User: The target is a peptidase M15C domain-containing protein. Where does this nanobody sit on it?

Target: MKLSEKRALFTQLLAQLILWAGTQDRVSVALDQVKRTQAEADANAKSGAGIRNSLHLLGLAGDLILYKDGKYMDKSEDYKFLGDYWKSLHPLCRWGGDFKSRPDGNHFSLEHEGVQ

Starting nanobody: QVQLVESGGGLVQAGGSLRLSCAASGRTDGTYAMGWFRQAPGKEREFVAVVISSGDATDYAHSVKGRFTISRDNAKNTVYLQMNSLKPEDTAVYYCAVANLGSSGSIRVYWGQGTQVTVSS

Predicted starting complex, target first:
Amino acid sequence: MKLSEKRALFTQLLAQLILWAGTQDRVSVALDQVKRTQAEADANAKSGAGIRNSLHLLGLAGDLILYKDGKYMDKSEDYKFLGDYWKSLHPLCRWGGDFKSRPDGNHFSLEHEGVQ
Amino acid sequence: QVQLVESGGGLVQAGGSLRLSCAASGRTDGTYAMGWFRQAPGKEREFVAVVISSGDATDYAHSVKGRFTISRDNAKNTVYLQMNSLKPEDTAVYYCAVANLGSSGSIRVYWGQGTQVTVSS
């Protein structure tokens, strides 16, 4: 699959997740960033977030901000219902809450060349 | 605010076709995606189809691929669902949905009231 095709697929699946989140009572979401600048990627690499950031640079990852009853949700496990739905959409879908060393429940991506 | 009105539902025999329409009004300038979901009695609302505003890319639930087609008419702010080769398991209330994306990344999802589709055997 070409990178351009994978970017289009990511966008379609993210829209599907966002619309599905709208079916959930008292839930709302916001997009944090889907694609990042080089300056942001460099800063995050110093902090140990570099692998995650390379998919953001390619347009294959996005972060959602979850609110329940207007309350900002900040724990990875709060996002599990979004993560489970995301993973059901495509074999390449990866949810950051599954990451072993640095769980990141707001992270949604397509695996690309072994990176998630 | 975005208001959504579905139409085109009804009773049809298995193998038949229906075309659903969803007219959007109000503030539509931030539309990111439009889609269809459906809900059968006693079941959760499930995804059917989506179209992305940029590039008109589409996707479908596996159960409807090849039978259903989503399209839109930007001049009328309307999205359509052409449903062919209908089966009794397609019986549901069909809901139109729109996701609007604000400049700060905020998202709002709007829903119509739904339109009933009944497919008799």
């Amino acid at each position: 699959m070409k990178l351009s095709e994978k970017r289009a697929l990511f966008t379609q699946l993210l829209a599907q997740l966002i619309l599905w989140a709208g079916t959930q009572d008292r839930v709302s979401v916001a997009l944090d960033q889907v694609k990042r600048t080089q300056a942001e990627a460099d800063a995050n690499a110093k902090s140990g977030a570099g692998i995650r950031n390379s998919l953001h640079l390619l347009g294959l990852a996005g972060d959602l901000i979850l609110y329940k009853d207007g309350k900002y949700m900040d724990k990875s496990e709060d996002y599990k219902f979004l993560g489970d739905y995301w993973k059901s959409l495509h074999p390449l879908c990866r949810w950051g809450g599954d990451f072993k060393s640095r769980p990141d429940g707001n992270h949604f991506s397509l695996e690309h060349e072994g990176v998630q | 605010q975005v208001q959504l009105v579905e139409s085109g539902g009804g009773l049809v025999q298995a193998g038949g076709s229906l075309r659903l329409s969803c007219a959007a009004s109000g503030r539509t300038d931030g539309t990111y995606a439009m889609g269809w979901f459906r809900q059968a009695p006693g079941k959760e609302r499930e995804f059917v189809a989506v179209v992305i505003s940029s590039g008109d890319a589409t996707d479908y639930a596996h159960s409807v691929k090849g039978r259903f087609t989503i399209s839109r008419d930007n001049a009328k702010n309307t999205v359509y669902l052409q449903m062919n080769s209908l089966k009794p398991e397609d019986t549901a209330v069909y809901y139109c949905a729109v996701a609007n994306l604000g400049s700060s990344g905020s998202i709002r999802v709007y829903w119509g009231q739904g339109t009933q589709v009944t497919v008799s055997s």

Expert: Along the target helix spanning A8 to T23 and the neighbouring strand, S28 to L31. All structures and binding outcomes here are computed predictions, not measurements. Numbering runs sequentially along each chain, without an antibody scheme.

User: The binder's S106, in CDR3, only grazes target A30. What affinity change is expected for S106L?

Expert: A predicted increase, making this candidate the current lead. Leucine reaches target Y67, and binder Y32 gains contact with target I18. The added nonpolar surface probably helps.

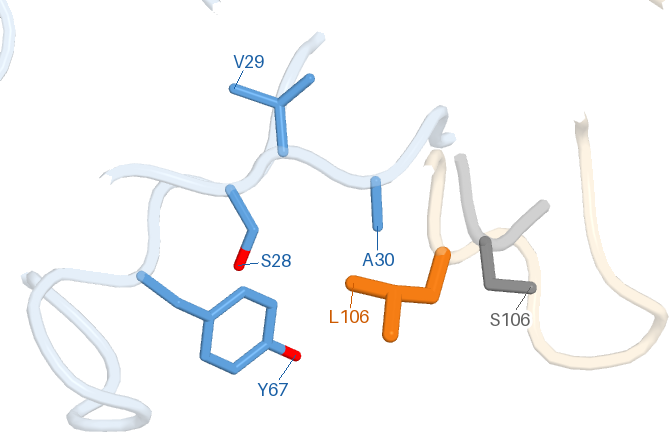
S106L, with the old side chain gray, the new one orange, and target S28, V29, A30 and Y67 blue. The close-ups each come from a single predicted structure, whose polar contacts are dashed; a bond that most other predictions lack is treated as absent in the text.

User: A57 in CDR2 rests against target Q12. Is A57L a gain-of-affinity mutation?

Expert: No, predicted affinity is about unchanged, so A57 stays. Leucine trades target Q12 for A8 and T11, apparently an even exchange here.

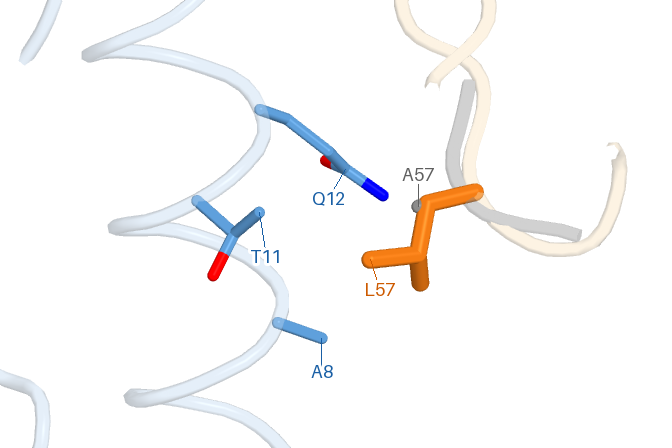
A57L beside target A8, T11 and Q12.

User: Y32 in CDR1 lies against target A15 and I18. Is Y32L affinity-enhancing, reducing or neutral?

Expert: Affinity-reducing, as modelled. Leucine keeps no stable target contact, probably lacking the ring's reach.

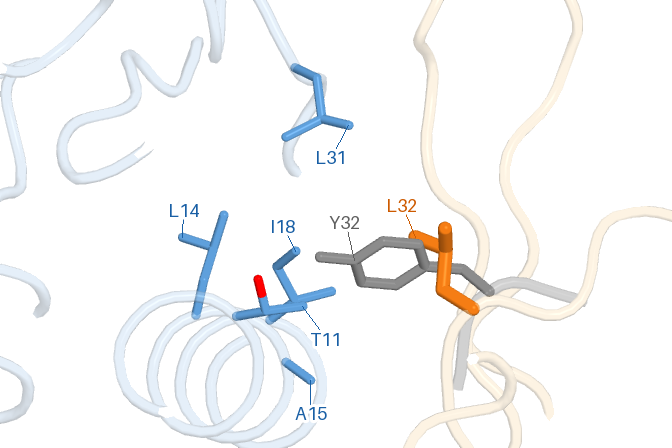
Y32L near target A15, I18 and L31.

User: So if I introduce Y32R at that spot instead, does binding go down?

Expert: Yes, predicted binding drops sharply, and the nanobody cannot be placed reliably. A charge likely suits this nonpolar patch poorly.

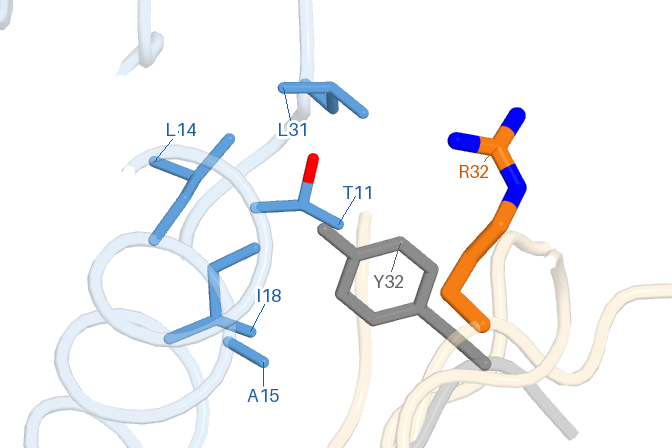
Y32R near target A15, I18 and L31.

User: L101 in CDR3 contacts target L31. Is L101V predicted to strengthen or weaken binding?

Expert: Neither; predicted binding stays about the same, and L101 remains. Valine still meets target L31, though binder L106 loses target Y67. Either aliphatic residue seems adequate.

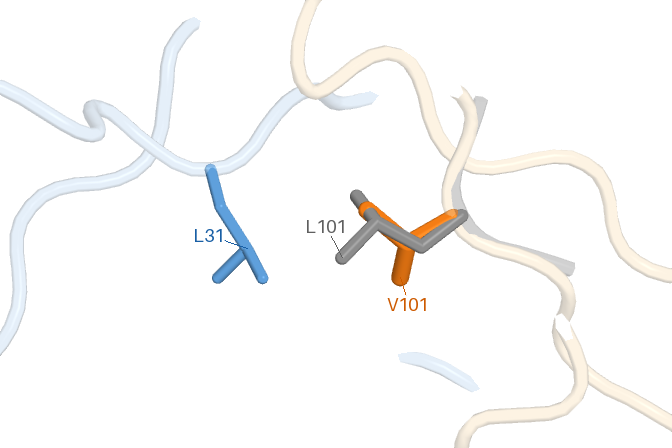
L101V beside target L31.

User: I52 in CDR2 touches target T11 and Q12. Is I52E an upgrade?

Expert: Yes, a predicted upgrade, and the current lead becomes S106L/I52E. Glutamate keeps target T11, while binder D59 gains a hydrogen bond to target Q12. Replacing isoleucine may free that glutamine for a polar partner.

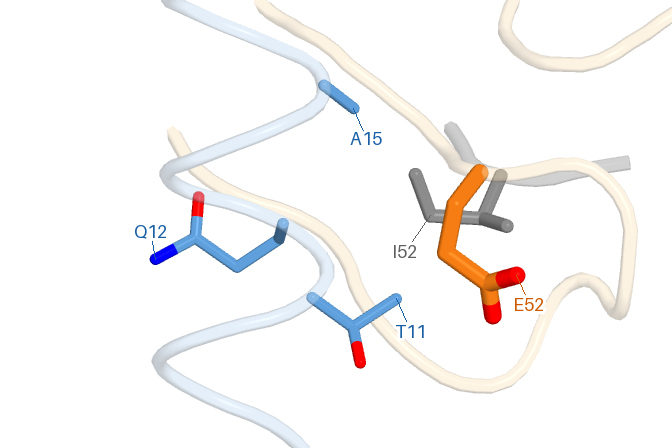
I52E with target T11, Q12 and A15.

User: I107 in CDR3 nestles against target I18, V29 and L31, with a backbone hydrogen bond to V29. What change is expected for I107K?

Expert: A large decrease in predicted affinity. No dependable binding arrangement emerges, plausibly because lysine brings charge into a hydrophobic groove between helix and strand.

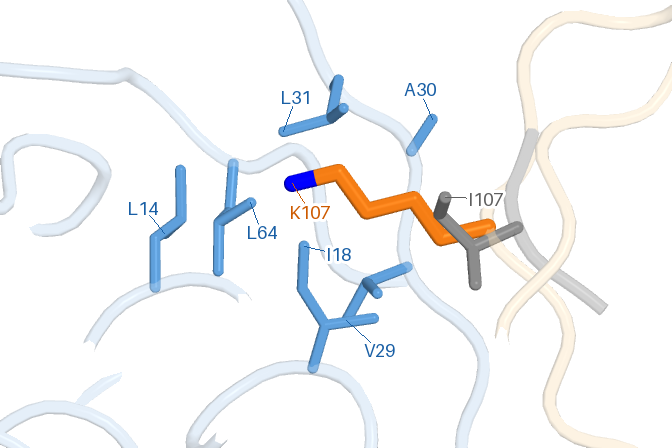
I107K laid onto the earlier design's pose, with target I18, V29 and L31.

User: Back to binder A57, against target Q12. Does A57R gain affinity?

Expert: No, predicted affinity falls steeply. Arginine contacts target A8, and binder D59 loses its hydrogen bond to target Q12. The long, charged side chain may disturb that polar arrangement.

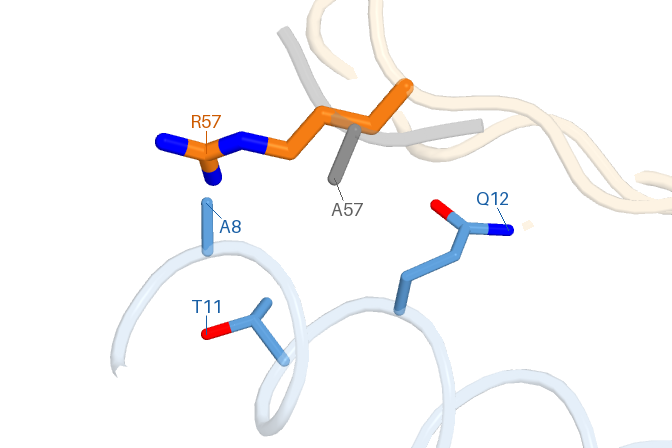
A57R beside target A8, T11 and Q12.

User: G35 in CDR1 just brushes target L19. How would you categorise G35D?

Expert: Strongly affinity-reducing in the prediction, with no trustworthy placement. Aspartate probably adds bulk and buried charge next to the target's leucine.

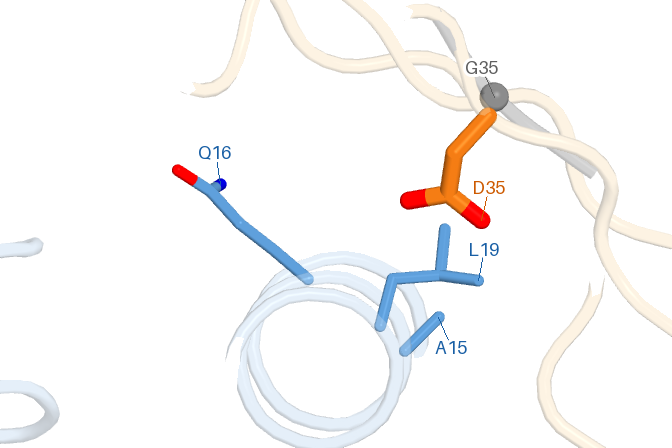
G35D laid onto the earlier design's pose, with target A15, Q16 and L19.

User: Binder L106 leans on target Y67. If I introduce L106E, does binding go down?

Expert: Yes, computed binding drops a long way. Glutamate loses Y67 and only skims target V29 and A30, although binder I107 picks up A30. The position seems to prefer a nonpolar side chain.

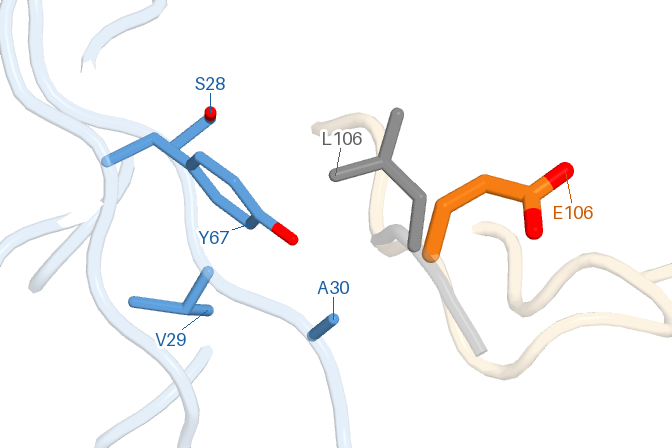
L106E with target S28, V29, A30 and Y67.

User: V50 in CDR2 meets target A15 and L19. Should V50I strengthen or weaken binding?

Expert: It is predicted to weaken it. Isoleucine keeps both contacts and adds target Q16, while binder A99 gains target L19. The contacts don't explain the loss, though crowding is possible.

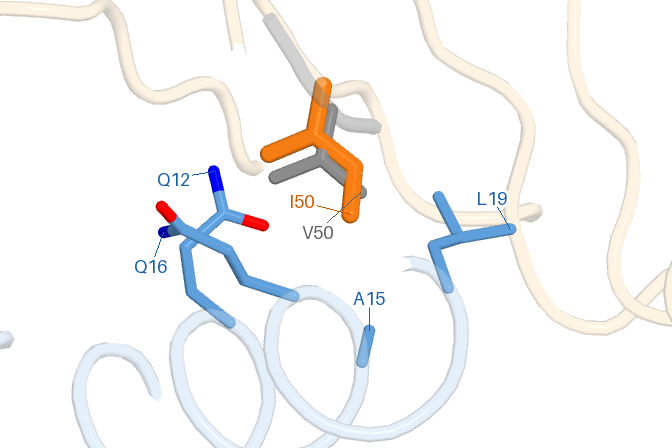
V50I facing target A15, Q16 and L19.

User: A33 in CDR1 scarcely reaches target A15 and L19. Is A33I an upgrade?

Expert: No, a major predicted downgrade. Isoleucine engages both, and binder I107 gains target A30, but binder Y32 loses target A15, I18 and L31. The extra bulk appears to displace the neighbouring tyrosine.

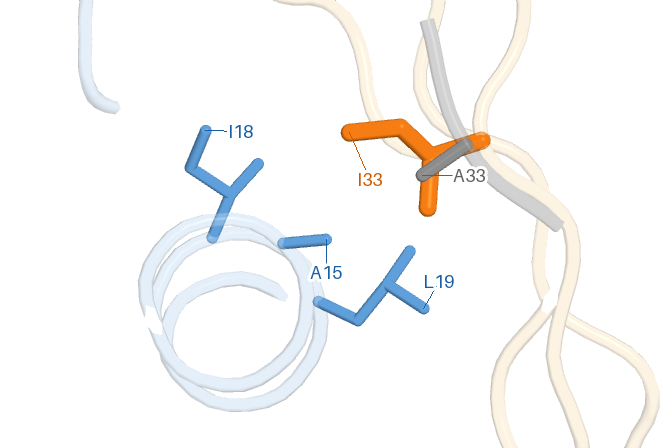
A33I facing target A15, I18 and L19.

User: In the current lead, A57 still touches target Q12. What change is expected from A57L now?

Expert: An increase in predicted affinity, so the current lead becomes S106L/I52E/A57L. Leucine again reaches target A8 and T11; binder A33 gains target L19, and binder I107 loses target L31. Only E52 distinguishes this candidate from the earlier A57L, suggesting that these two CDR2 positions cooperate.

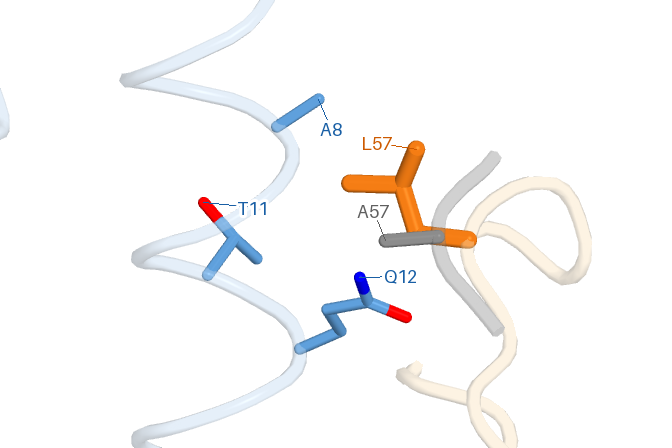
A57L with target A8, T11 and Q12.

User: Binder E52 now only brushes target T11 and A15. Is E52R a gain-of-affinity mutation?

Expert: No, it greatly reduces modelled affinity. Arginine sits against both, and the backbone of binder T58 hydrogen-bonds to target Q12, but binder D59 loses its contact with Q12. As at position 57, arginine may upset that pairing.

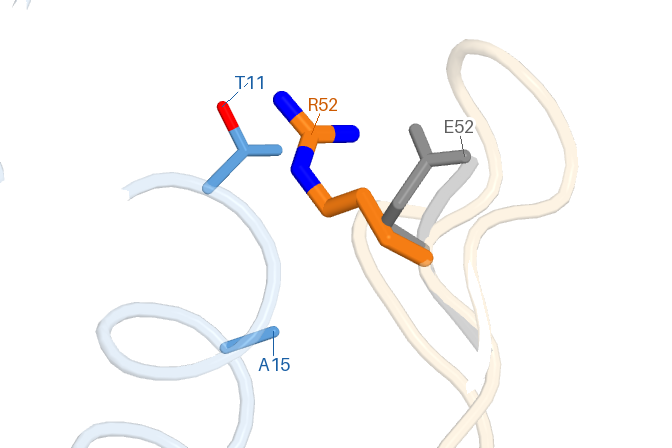
E52R beside target T11 and A15.

User: Binder V50 still contacts target A15 and L19. Categorise V50I on this lead.

Expert: Affinity-reducing, now by a large predicted margin. Isoleucine again adds target Q16, and binder A99 gains target L19. The repeat suggests there is little room for even one more carbon.

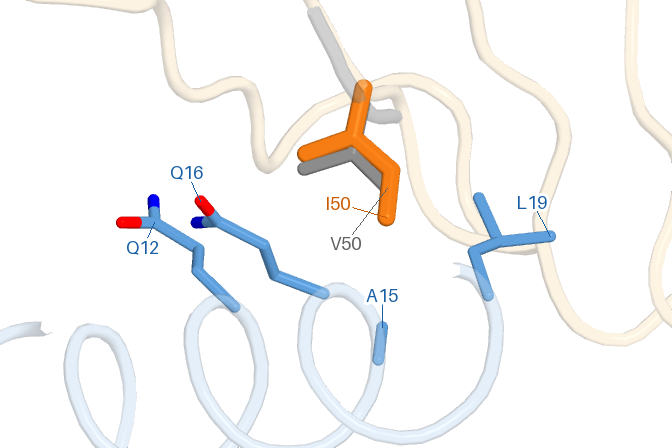
V50I with target Q12, A15, Q16 and L19.

User: Binder Y32 now covers target A15, I18 and L31. If I introduce Y32L here, does binding go down?

Expert: Yes, it is predicted to drop sharply. Leucine retains only a glancing contact with target L31, so the ring is probably needed to span helix and strand.

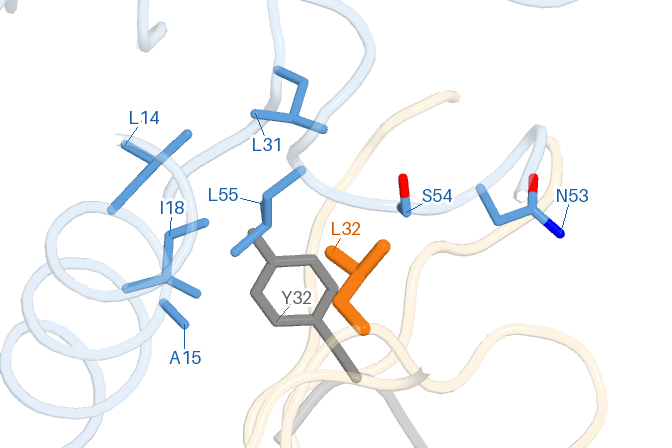
Y32L with target L14, A15, I18 and L31.

User: Binder L106 now just skims target S28, V29 and A30. Would the reversion L106S strengthen or weaken binding?

Expert: It is predicted to weaken it greatly. Serine grazes target V29 and A30, binder I107 gains target A30 and L31, and binder D59 loses target Q12. Leucine again seems preferable to a polar residue, but its light contacts here don't explain so large an effect.

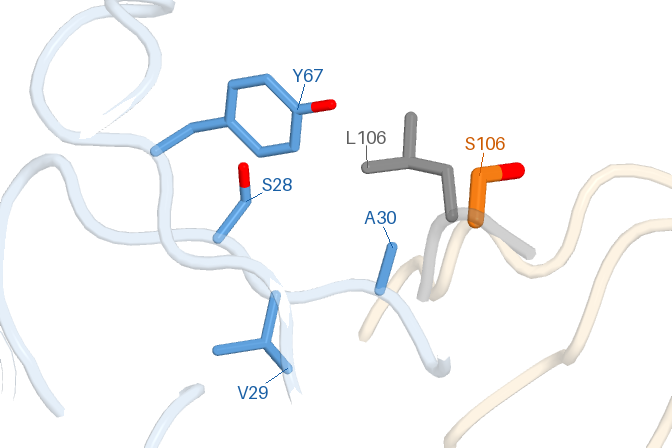
L106S near target S28, V29, A30 and Y67.

User: Which candidate comes out best overall?

Expert: I52E/A57L/S106L, which is predicted to bind far better than the start, with a confidently modelled interface.

Final nanobody: QVQLVESGGGLVQAGGSLRLSCAASGRTDGTYAMGWFRQAPGKEREFVAVVESSGDLTDYAHSVKGRFTISRDNAKNTVYLQMNSLKPEDTAVYYCAVANLGSSGLIRVYWGQGTQVTVSS

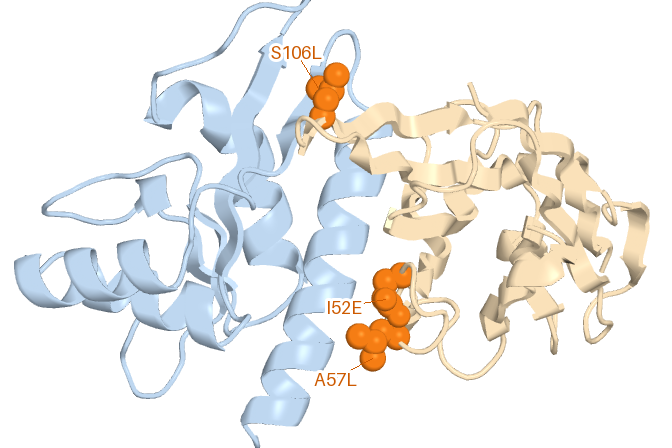
The final complex, with the target pale blue, the binder pale orange, and the side chains from I52E/A57L/S106L as orange spheres.

User: What does this target want from a binder?

Expert: The predictions favor a close, mostly nonpolar cover over its helix and strand. In the binder framework, F37 covers target L19, W20 and T23, F47 meets target Q16, and W111 hydrogen-bonds to the backbone of target G22, which binder V109 also touches. Binder G105 and I107 form backbone hydrogen bonds with target L31 and V29 respectively, while binder D59 touches target Q12 and hydrogen-bonds to Q16. Of these positions, only 107 is probed by mutation.

Among the binder side chains compared, the predictions favor tyrosine at 32 and isoleucine at 107 around target I18, leucine at 106, and either leucine or valine at 101. Near target A8, T11 and Q12, they favor glutamate at 52 together with leucine at 57.

They disfavor extra bulk at binder positions 33, 35 and 50, which face target L19, even where it adds contacts. They also argue against arginine at 52 or 57, leucine at 32, serine at 106, and the charged residues tried at 32, 35, 106 and 107.